Design review of an antibody Fv against a halobacterial HEAT repeat protein

The target is a HEAT repeat domain-containing protein from Halobacteria, possibly a single domain of it: MGDRERDTEESEALPESASDLLAIATDESVDPYRREAAIKRLGEVSGPAERYLEELAGGDALSPIEKSLATTVLDDRLGDQTSQ

The starting Fv is: VH: QVQLQQSDAELVKPGASVKISCKASGYSSVLAEIHWAKQKPEQGLEWIGYIDLNSGDTKYNEKFKGKATLTADKSSSTAYMQLNSLTSEDSAVYFCKRKAQGHWGQGTTLTVSS VL: DIQMTQSPASLSVSVGETVTITCRASENIEMVLAWYQQKQGKSPQLLVYANSNLRDGVPSRFSGSGSGTQYSLKINSLQSEDFGSYYCQHNLKIPYTFGGGTRLEIK

A model of the two together, with the target as the first chain:
């Protein structure tokens, strides 16, 4: 008996964990729009997402547009934290 | 919260110098750059340069080298822009902003009048 | 330096109309472009970043698009609060130049 769900056969939703989102964001085999969506979702999830956004924004592995995206997402997240 | 608070408006005579401040709160080591822009009345925006609050590293638009000097006080998280040898062409609103495009200071109006 | 040519310089329109503002870069800016709205006497406010990404809280009637050297900001069904000035800026390499601006006025 298994409780396995068949999520691989549906339209793909993004994972909720920061580490899974980071894996998508840094995987060159993943469609660029899905990578961007993962970066944006990192702005919303709990866990070490802030640290992951810092690594994405400050590193050299991402394309210029992806670094620009990560930088803005991180900046907005930091602003939201201090207001709560 | 990430906020940028700039110093008050300045009215100065030609030939003087002025130092405009921008105090940042809630920054990270990656978002430590403070950028500066100039906006003359009825005109567009010009990018002046940036300073990194952590390292002190600066980059300038060549147009503003010699006119603007960017400095920082890391202990107070404050960036400064000094403008030298002021003329009426320097009359403008000066903004600071974070590296990310979404966080701007409120602007500091500089009026250079004889 | 990368030049940013923004057009039109001004536009007089009515509420409910659709507006397109364009920016042309003198060389490929790899979609590293932002759009700002500025109200009279206020600081610029980010609307769109990384070409087509709306900042949280920006109405969906705004959209950014483009690639290479050609970029557009579109405002569908213009609202009274949309009047003001609009600027593009690239952030690919220094100097991070702005477009000349577009003043959007009520007809």
């Amino acid at each position: 008996m298994g409780d396995r769900e068949r999520d691989t056969e549906e339209s793909e939703a993004l994972p909720e964990s920061a580490s899974d989102l980071l894996a998508i964001a840094t995987d060159e085999s993943v469609d660029p729009y899905r990578r961007e969506a993962a970066i944006k979702r990192l702005g919303e999830v709990s866990g070490p997402a802030e640290r992951y956004l810092e690594e994405l924004a400050g590193g050299d592995a991402l394309s210029p547009i992806e670094k620009s995206l990560a930088t803005t997402v991180l900046d907005d997240r930091l602003g939201d934290q201090t207001s709560q | 919260q990430v906020q940028l608070q700039q110093s008050d408006a300045e009215l100065v005579k030609p030939g003087a110098s002025v130092k405009i401040s921008c105090k940042a709160s809630g920054y990270s080591s990656v978002l430590a750059e403070i950028h500066w822009a100039k906006q003359k009345p009825e005109q567009g925006l010009e990018w002046i340069g940036y300073i990194d609050l952590n390292s002190g590293d600066t980059k300038y638009n060549e147009k503003f080298k010699g006119k603007a000097t960017l400095t920082a006080d890391k202990s107070s998280s404050t960036a400064y822009m000094q403008l030298n040898s002021l003329t009426s062409e320097d009359s403008a609103v000066y903004f600071c902003k974070r590296k990310a495009q979404g966080h701007w200071g409120q602007g500091t109006t500089l009026t250079v009048s004889s | 330096d990368i030049q940013m040519t923004q057009s039109p310089a001004s536009l007089s329109v009515s509420v409910g109309e659709t507006v397109t503002i364009t920016c042309r870069a003198s060389e490929n800016i790899e979609m590293v472009l932002a759009w700002y709205q500025q109200k009279q006497g206020k600081s610029p406010q980010l609307l769109v970043y990384a070409n087509s990404n709306l900042r949280d809280g920006v109405p969906s009637r705004f959209s950014g698009s483009g690639s290479g050297t050609q970029y557009s900001l579109k405002i569908n069904s213009l609202q009274s609060e949309d009047f003001g000035s609009y600027y593009c800026q690239h952030n690919l390499k220094i100097p991070y130049t702005f477009g000349g601006g577009t003043r959007l006025e009520i007809k």

The site is mostly helical. Target residues P64, I65, L69, L74 and L78 offer nonpolar surface, among the hydroxyls of S68, T71 and T72, the acids E36, E54, D75 and D76, and the basic K40. The heavy chain (HC) starts out over E54 and the stretch from T71 to T82, and the light chain (LC) over K40, P64 to T72, and D76. Binder residues always carry HC or LC, and those without a prefix are the target's. Numbering is sequential along each chain and follows no antibody scheme. None of these binders has been made or assayed, so every structure and binding effect is a prediction.

The first mutant changes the binder by HC R98N/LC N53H, and the predicted result is stronger binding. In CDR-H3, HC R98 only grazes D75, whereas the shorter asparagine hydrogen bonds to it. In CDR-L2, the histidine trades a hydrogen bond to K40 for one to E36, while lying against K40 and L69. These gains may outweigh LC D56 drawing near the like-charged D76, though neither mutation can be credited alone. This mutant becomes the current lead.

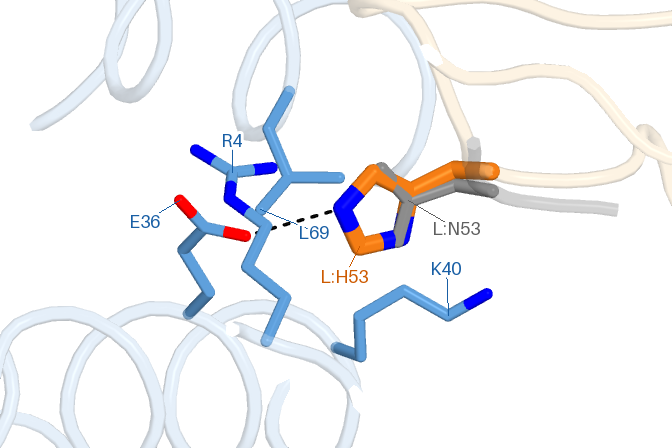
LC N53H is shown with E36, K40 and L69, with the old side chain gray, the new one orange and the target's residues blue. Here and below, any dashes link polar atoms that lie close in one sampled model; only those that persist from model to model count as bonds in the text.

The HC V30L/LC H53N mutant is expected to bind less tightly than the current lead. In CDR-H1, HC V30 rests against E54, but the longer leucine meets L78 instead. LC N53 gives up the E36 hydrogen bond and returns to K40. Either exchange could be the cost, and both are dropped.

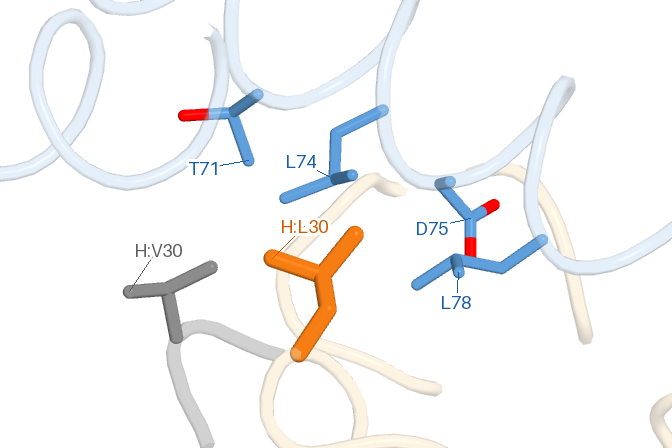
HC V30L is shown with T71, L74, D75 and L78, with the old binder superposed on the new pose.

With HC A100N in place, predicted binding falls sharply. This CDR-H3 alanine sits against T71 and D75, and its backbone hydrogen bonds to T72. Asparagine adds a hydrogen bond to D75, and LC R55 gains a salt bridge there, but the backbone bond is lost. A larger side chain may keep the loop from settling against the helix.

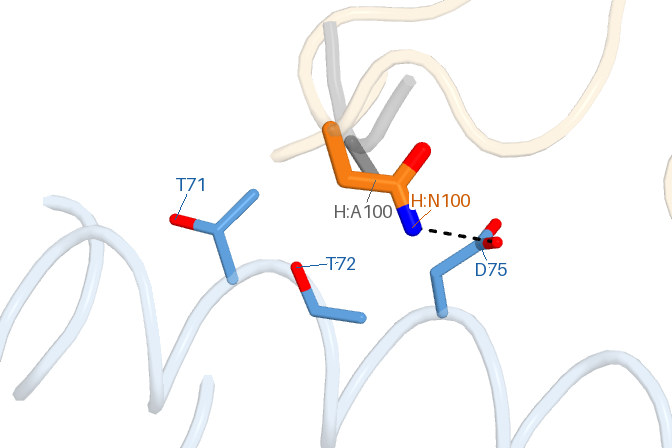
HC A100N is shown with T71, T72 and D75.

The next mutant carries LC A50S/R55Q, and the modelled effect is a large loss of binding. In the current lead, LC A50 nestles against I65 and L69, and LC R55 forms a salt bridge with D76. The mutant cannot be placed reliably on the target, so its contacts are unknown. Putting a hydroxyl on a nonpolar patch and removing a complementary charge could both hurt.

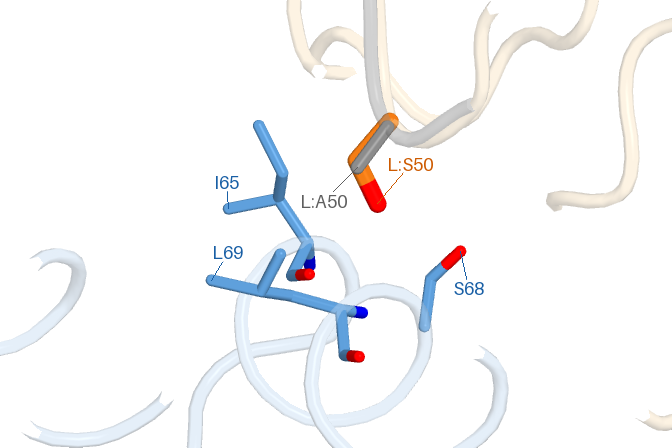
LC A50S is shown with I65, S68 and L69, with the mutant superposed on the earlier design's pose.

The HC A100L/LC S52D mutant is predicted to bind more weakly than the current lead. Leucine reaches S68, giving up the alanine's contacts with T71 and D75 and its backbone bond to T72. The bond from HC N98 to D75 goes too. LC position 52 has no consistent contact as either residue, so crowding at HC 100 is the likelier cause, although extra negative charge may not suit this acidic target.

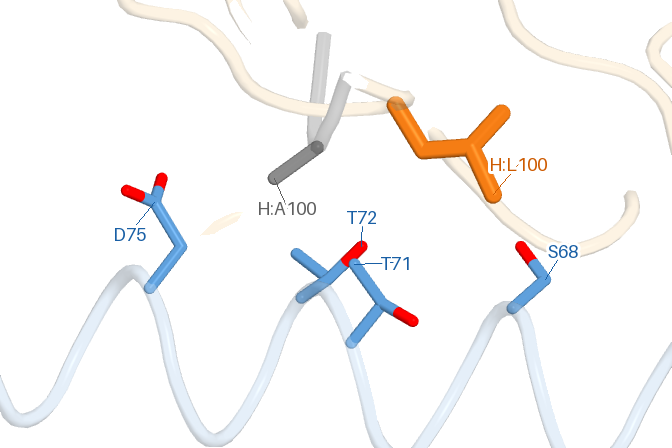
HC A100L is shown with S68, T71, T72 and D75.

With LC H53R, computed binding drops. Arginine forms a salt bridge with E36 but loses the histidine's contacts with K40 and L69. LC A50 also leaves L69, and HC A100 loses its backbone bond to T72. An exposed ion pair apparently does not repay the loss of a close fit.

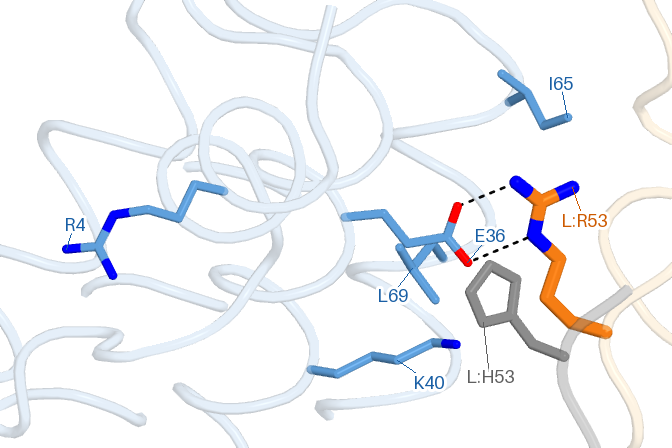
LC H53R is shown with R4, E36, K40, I65 and L69.

Changing the binder by HC S28D is predicted to impair binding. The CDR-H1 serine brushes E54, L74 and L78, while the aspartate makes no lasting contact. Repulsion between its carboxylate and E54 is a plausible reason.

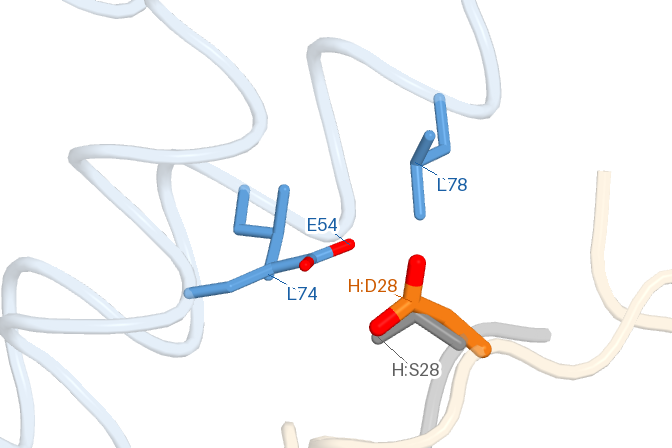
HC S28D is shown with E54, L74 and L78.

The HC A100G mutant is expected to bind more tightly than the current lead. Glycine gives up the methyl group's contacts with T71 and D75 but keeps the backbone bond to T72. HC K99 now lies against T71, and LC D56 is no longer close to D76. Taken with the asparagine and leucine results, this suggests that the position works through its backbone and benefits from less bulk or more flexibility. This mutant is the new lead.

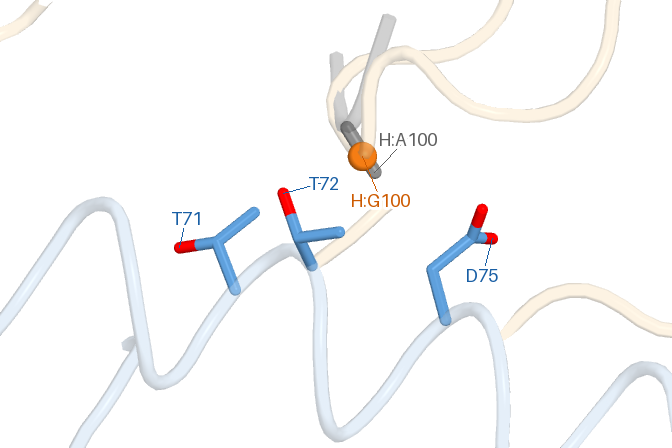
HC A100G is shown with T71, T72 and D75.

With LC Y49Q in place, predicted binding falls steeply. This framework tyrosine, just before CDR-L2, spreads over L69, T72 and V73, and without it no dependable binding mode emerges. A flexible, polar glutamine probably cannot replace the broad ring on this largely nonpolar surface.

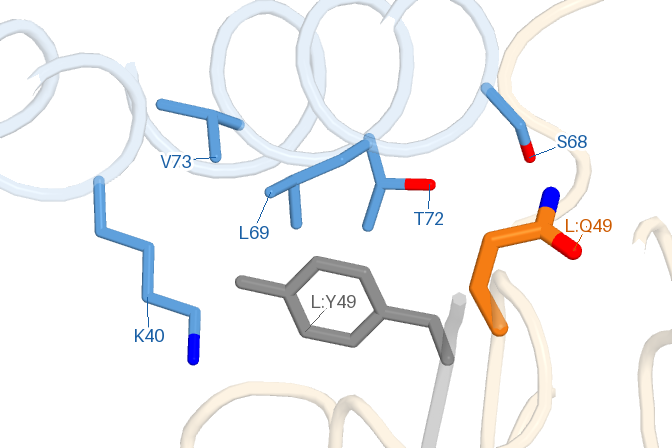
LC Y49Q is shown with K40, S68, L69, T72 and V73.

The next mutant is LC M31F/L92Y, and its modelled binding is weaker. In CDR-L1, phenylalanine touches I65 as the methionine does, and in CDR-L3, tyrosine touches P64 as the leucine does. The rings find no new partners, and the contacts do not explain the loss.

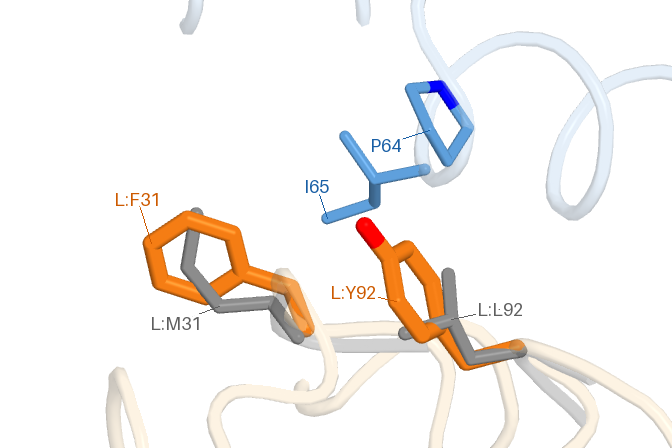
LC M31F and LC L92Y are shown with P64 and I65.

The mutant combining HC L31A/N98L with LC N51F/L54F is predicted to bind far less tightly than the current lead. HC L31 covers T71, L74 and D75, whereas alanine only skims L78, and leucine at HC 98 cannot hydrogen bond to D75. LC F51 meets I65 and R4, while LC F54 meets R6 in place of a backbone bond to K40. These contacts near the target's N-terminus seem a poor exchange for those on the helix, but no single mutation can be blamed.

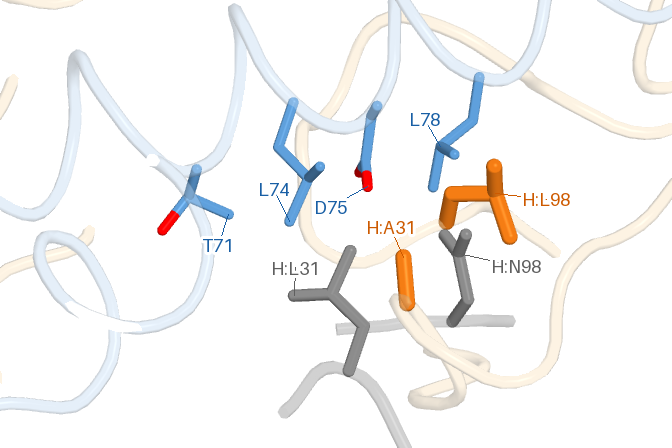
HC L31A and HC N98L are shown with T71, L74, D75 and L78.

With HC V30Y/N98D/G100R and LC H53F, computed binding falls heavily. No credible arrangement of the complex is found, so explanations rest on the current lead. Tyrosine may crowd E54 and G58, aspartate would face D75, arginine adds bulk beside T72, and phenylalanine cannot hydrogen bond to E36.

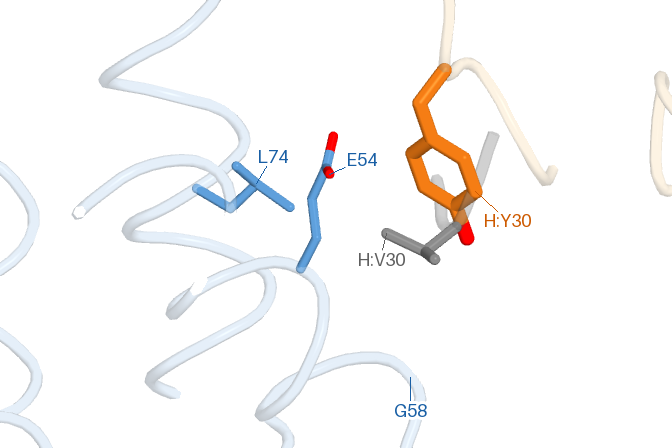
HC V30Y is shown with E54, G58 and L74, with the mutant superposed on the earlier design's pose.

Changing the binder by HC G26S has essentially no net effect on predicted binding. This CDR-H1 glycine is only marginally in contact with L78, and serine makes no regular contact, consistent with a position at the rim of the site. The current lead is kept.

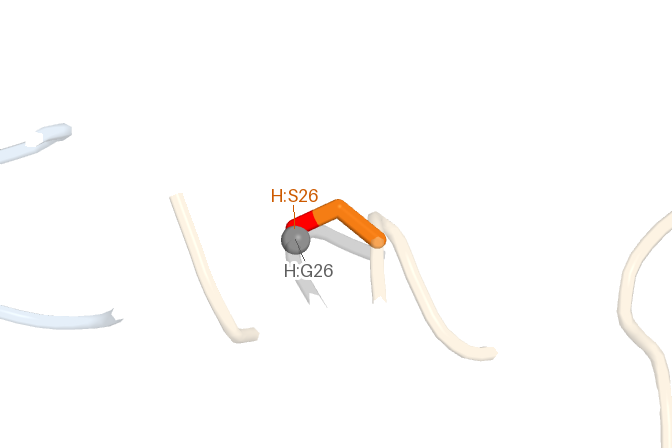
HC G26S is shown with no target residue near enough to draw.

The HC V30I/LC L92S mutant is expected to bind less well than the current lead. Isoleucine stays on E54 and exchanges G58 for A57, a modest change. Serine loses the leucine's contact with P64, and LC V32 comes off I65. Uncovering that nonpolar patch is the more likely cost, though the mutations are not separated.

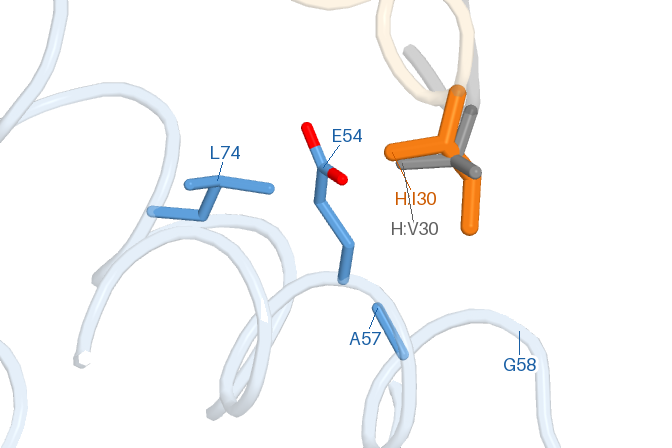
HC V30I is shown with E54, A57, G58 and L74.

With HC S28T/N98D/G100L and LC Y49L, predicted binding drops a long way. The mutant has no trustworthy placement on the target. In the current lead, these positions provide hydrogen bonds to E54, D75 and T72, along with the ring over L69 and V73. Bulk at HC 100 and loss of the tyrosine echo earlier setbacks, and an acid facing D75 may add to them.

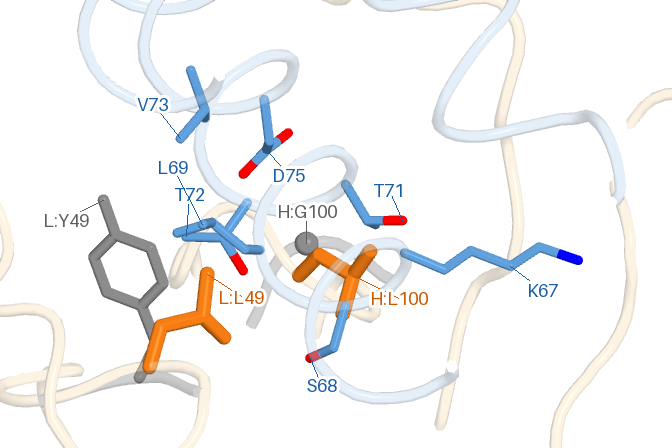
LC Y49L and HC G100L are shown with S68, L69, T71, T72, V73 and D75, with the mutant superposed on the earlier design's pose.

The next mutant carries HC G26L/L31W/G102Y and LC M31V, and the modelled result is much weaker binding. HC Y102 makes new contacts along T72, D75 and D76, hydrogen bonding to both acids. HC L26 still only grazes L78, and LC V31 keeps the contact with I65. However, HC W31 loses the leucine's seat on T71, L74 and D75, HC S28 and HC V30 leave E54, and LC D56 approaches D76. The large rings may displace CDR-H1, at a cost the new bonds do not cover.

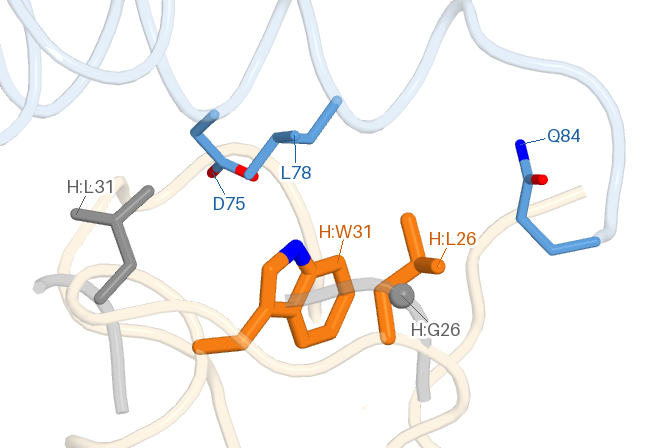
HC L31W and HC G26L are shown with D75, L78 and Q84, with the old binder superposed on the new pose.

The HC G26N/LC A50S mutant is predicted to bind much more weakly than the current lead. HC N26 has no stable contact. LC S50 stays on L69 and hydrogen bonds to S68 and the L69 backbone, but it leaves I65, and HC L31 loses T71. Both mutants containing LC A50S fare very poorly, so burying a hydroxyl here may be costly, though the mutation is never tried alone.

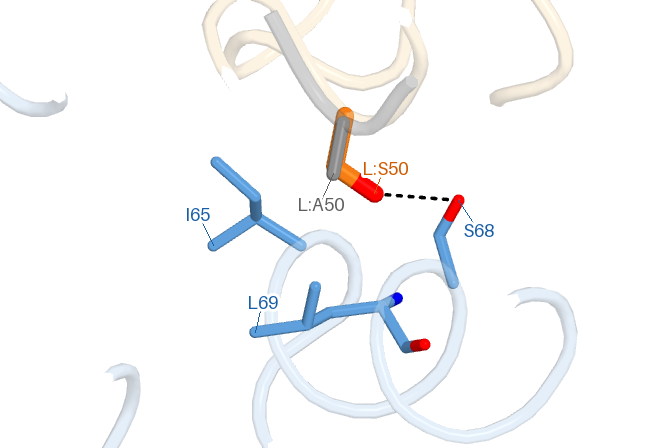
LC A50S is shown with I65, S68 and L69.

With HC N98R and LC M31G/H53N/I94L, predicted binding rises. HC R98 now lies against D75 and forms a salt bridge, unlike its glancing contact in the starting design. LC N53 exchanges E36 for K40 and stays on L69. LC G31 largely lets go of I65, LC position 94 has no steady partner before or after, and HC Q3 gains a hydrogen bond to T82. Glycine at HC 100 may help the arginine reach D75, but no mutation is isolated here. This mutant becomes the lead.

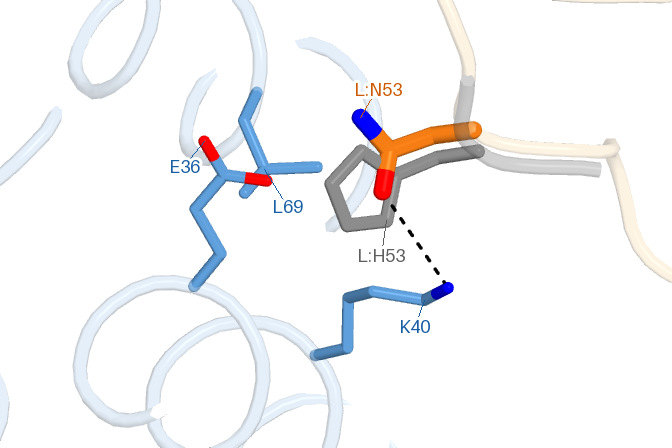
LC H53N is shown with E36, K40 and L69.

That mutant is the best design overall: VH: QVQLQQSDAELVKPGASVKISCKASGYSSVLAEIHWAKQKPEQGLEWIGYIDLNSGDTKYNEKFKGKATLTADKSSSTAYMQLNSLTSEDSAVYFCKRKGQGHWGQGTTLTVSS VL: DIQMTQSPASLSVSVGETVTITCRASENIEGVLAWYQQKQGKSPQLLVYANSNLRDGVPSRFSGSGSGTQYSLKINSLQSEDFGSYYCQHNLKLPYTFGGGTRLEIK

HC R98 and LC N53 are back to their original identities, so it differs from the start only by HC A100G and LC M31G/I94L. It is predicted to bind far better than the starting Fv, with moderate confidence in the modelled interface.

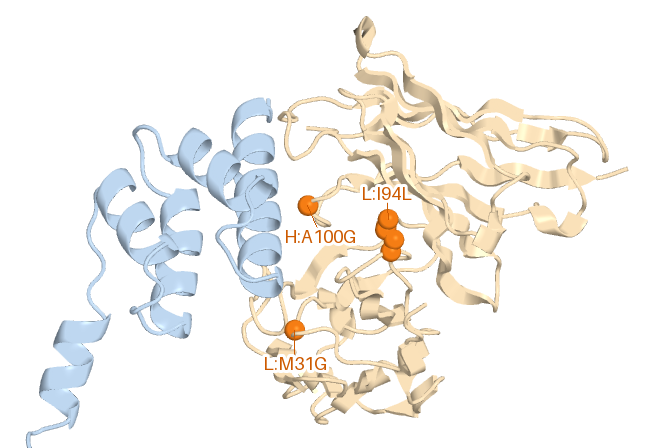
The final complex is shown with the target pale blue, the binder pale orange and side chains that differ from the start as orange spheres.

The predictions favor a binder that fits closely along the helix from P64 to D76. The clearest preferences, from single mutations, are glycine at HC 100, whose backbone bonds to T72, and tyrosine at LC 49, over L69 and T72. The acids appear to want donors or positive charge: arginine or asparagine at HC 98 and histidine at HC 103 for D75, and arginine at LC 55 for D76. HC Q101 also hydrogen bonds to T72. LC 53 accepts asparagine or histidine, depending on context, and both keep contact with L69.

On less direct evidence, the predictions favor moderate aliphatic side chains around that core, with HC V30 near E54 and G58, HC L31 on L74, LC A50 on L69, and LC V32 and LC L92 over P64 and I65. They disfavor bulk at HC 100, acids facing E54 or D75, large rings in CDR-H1, and polar replacements at LC 49 or LC 50. New hydrogen bonds and salt bridges tend not to pay when they come at the expense of the close fit against the helix.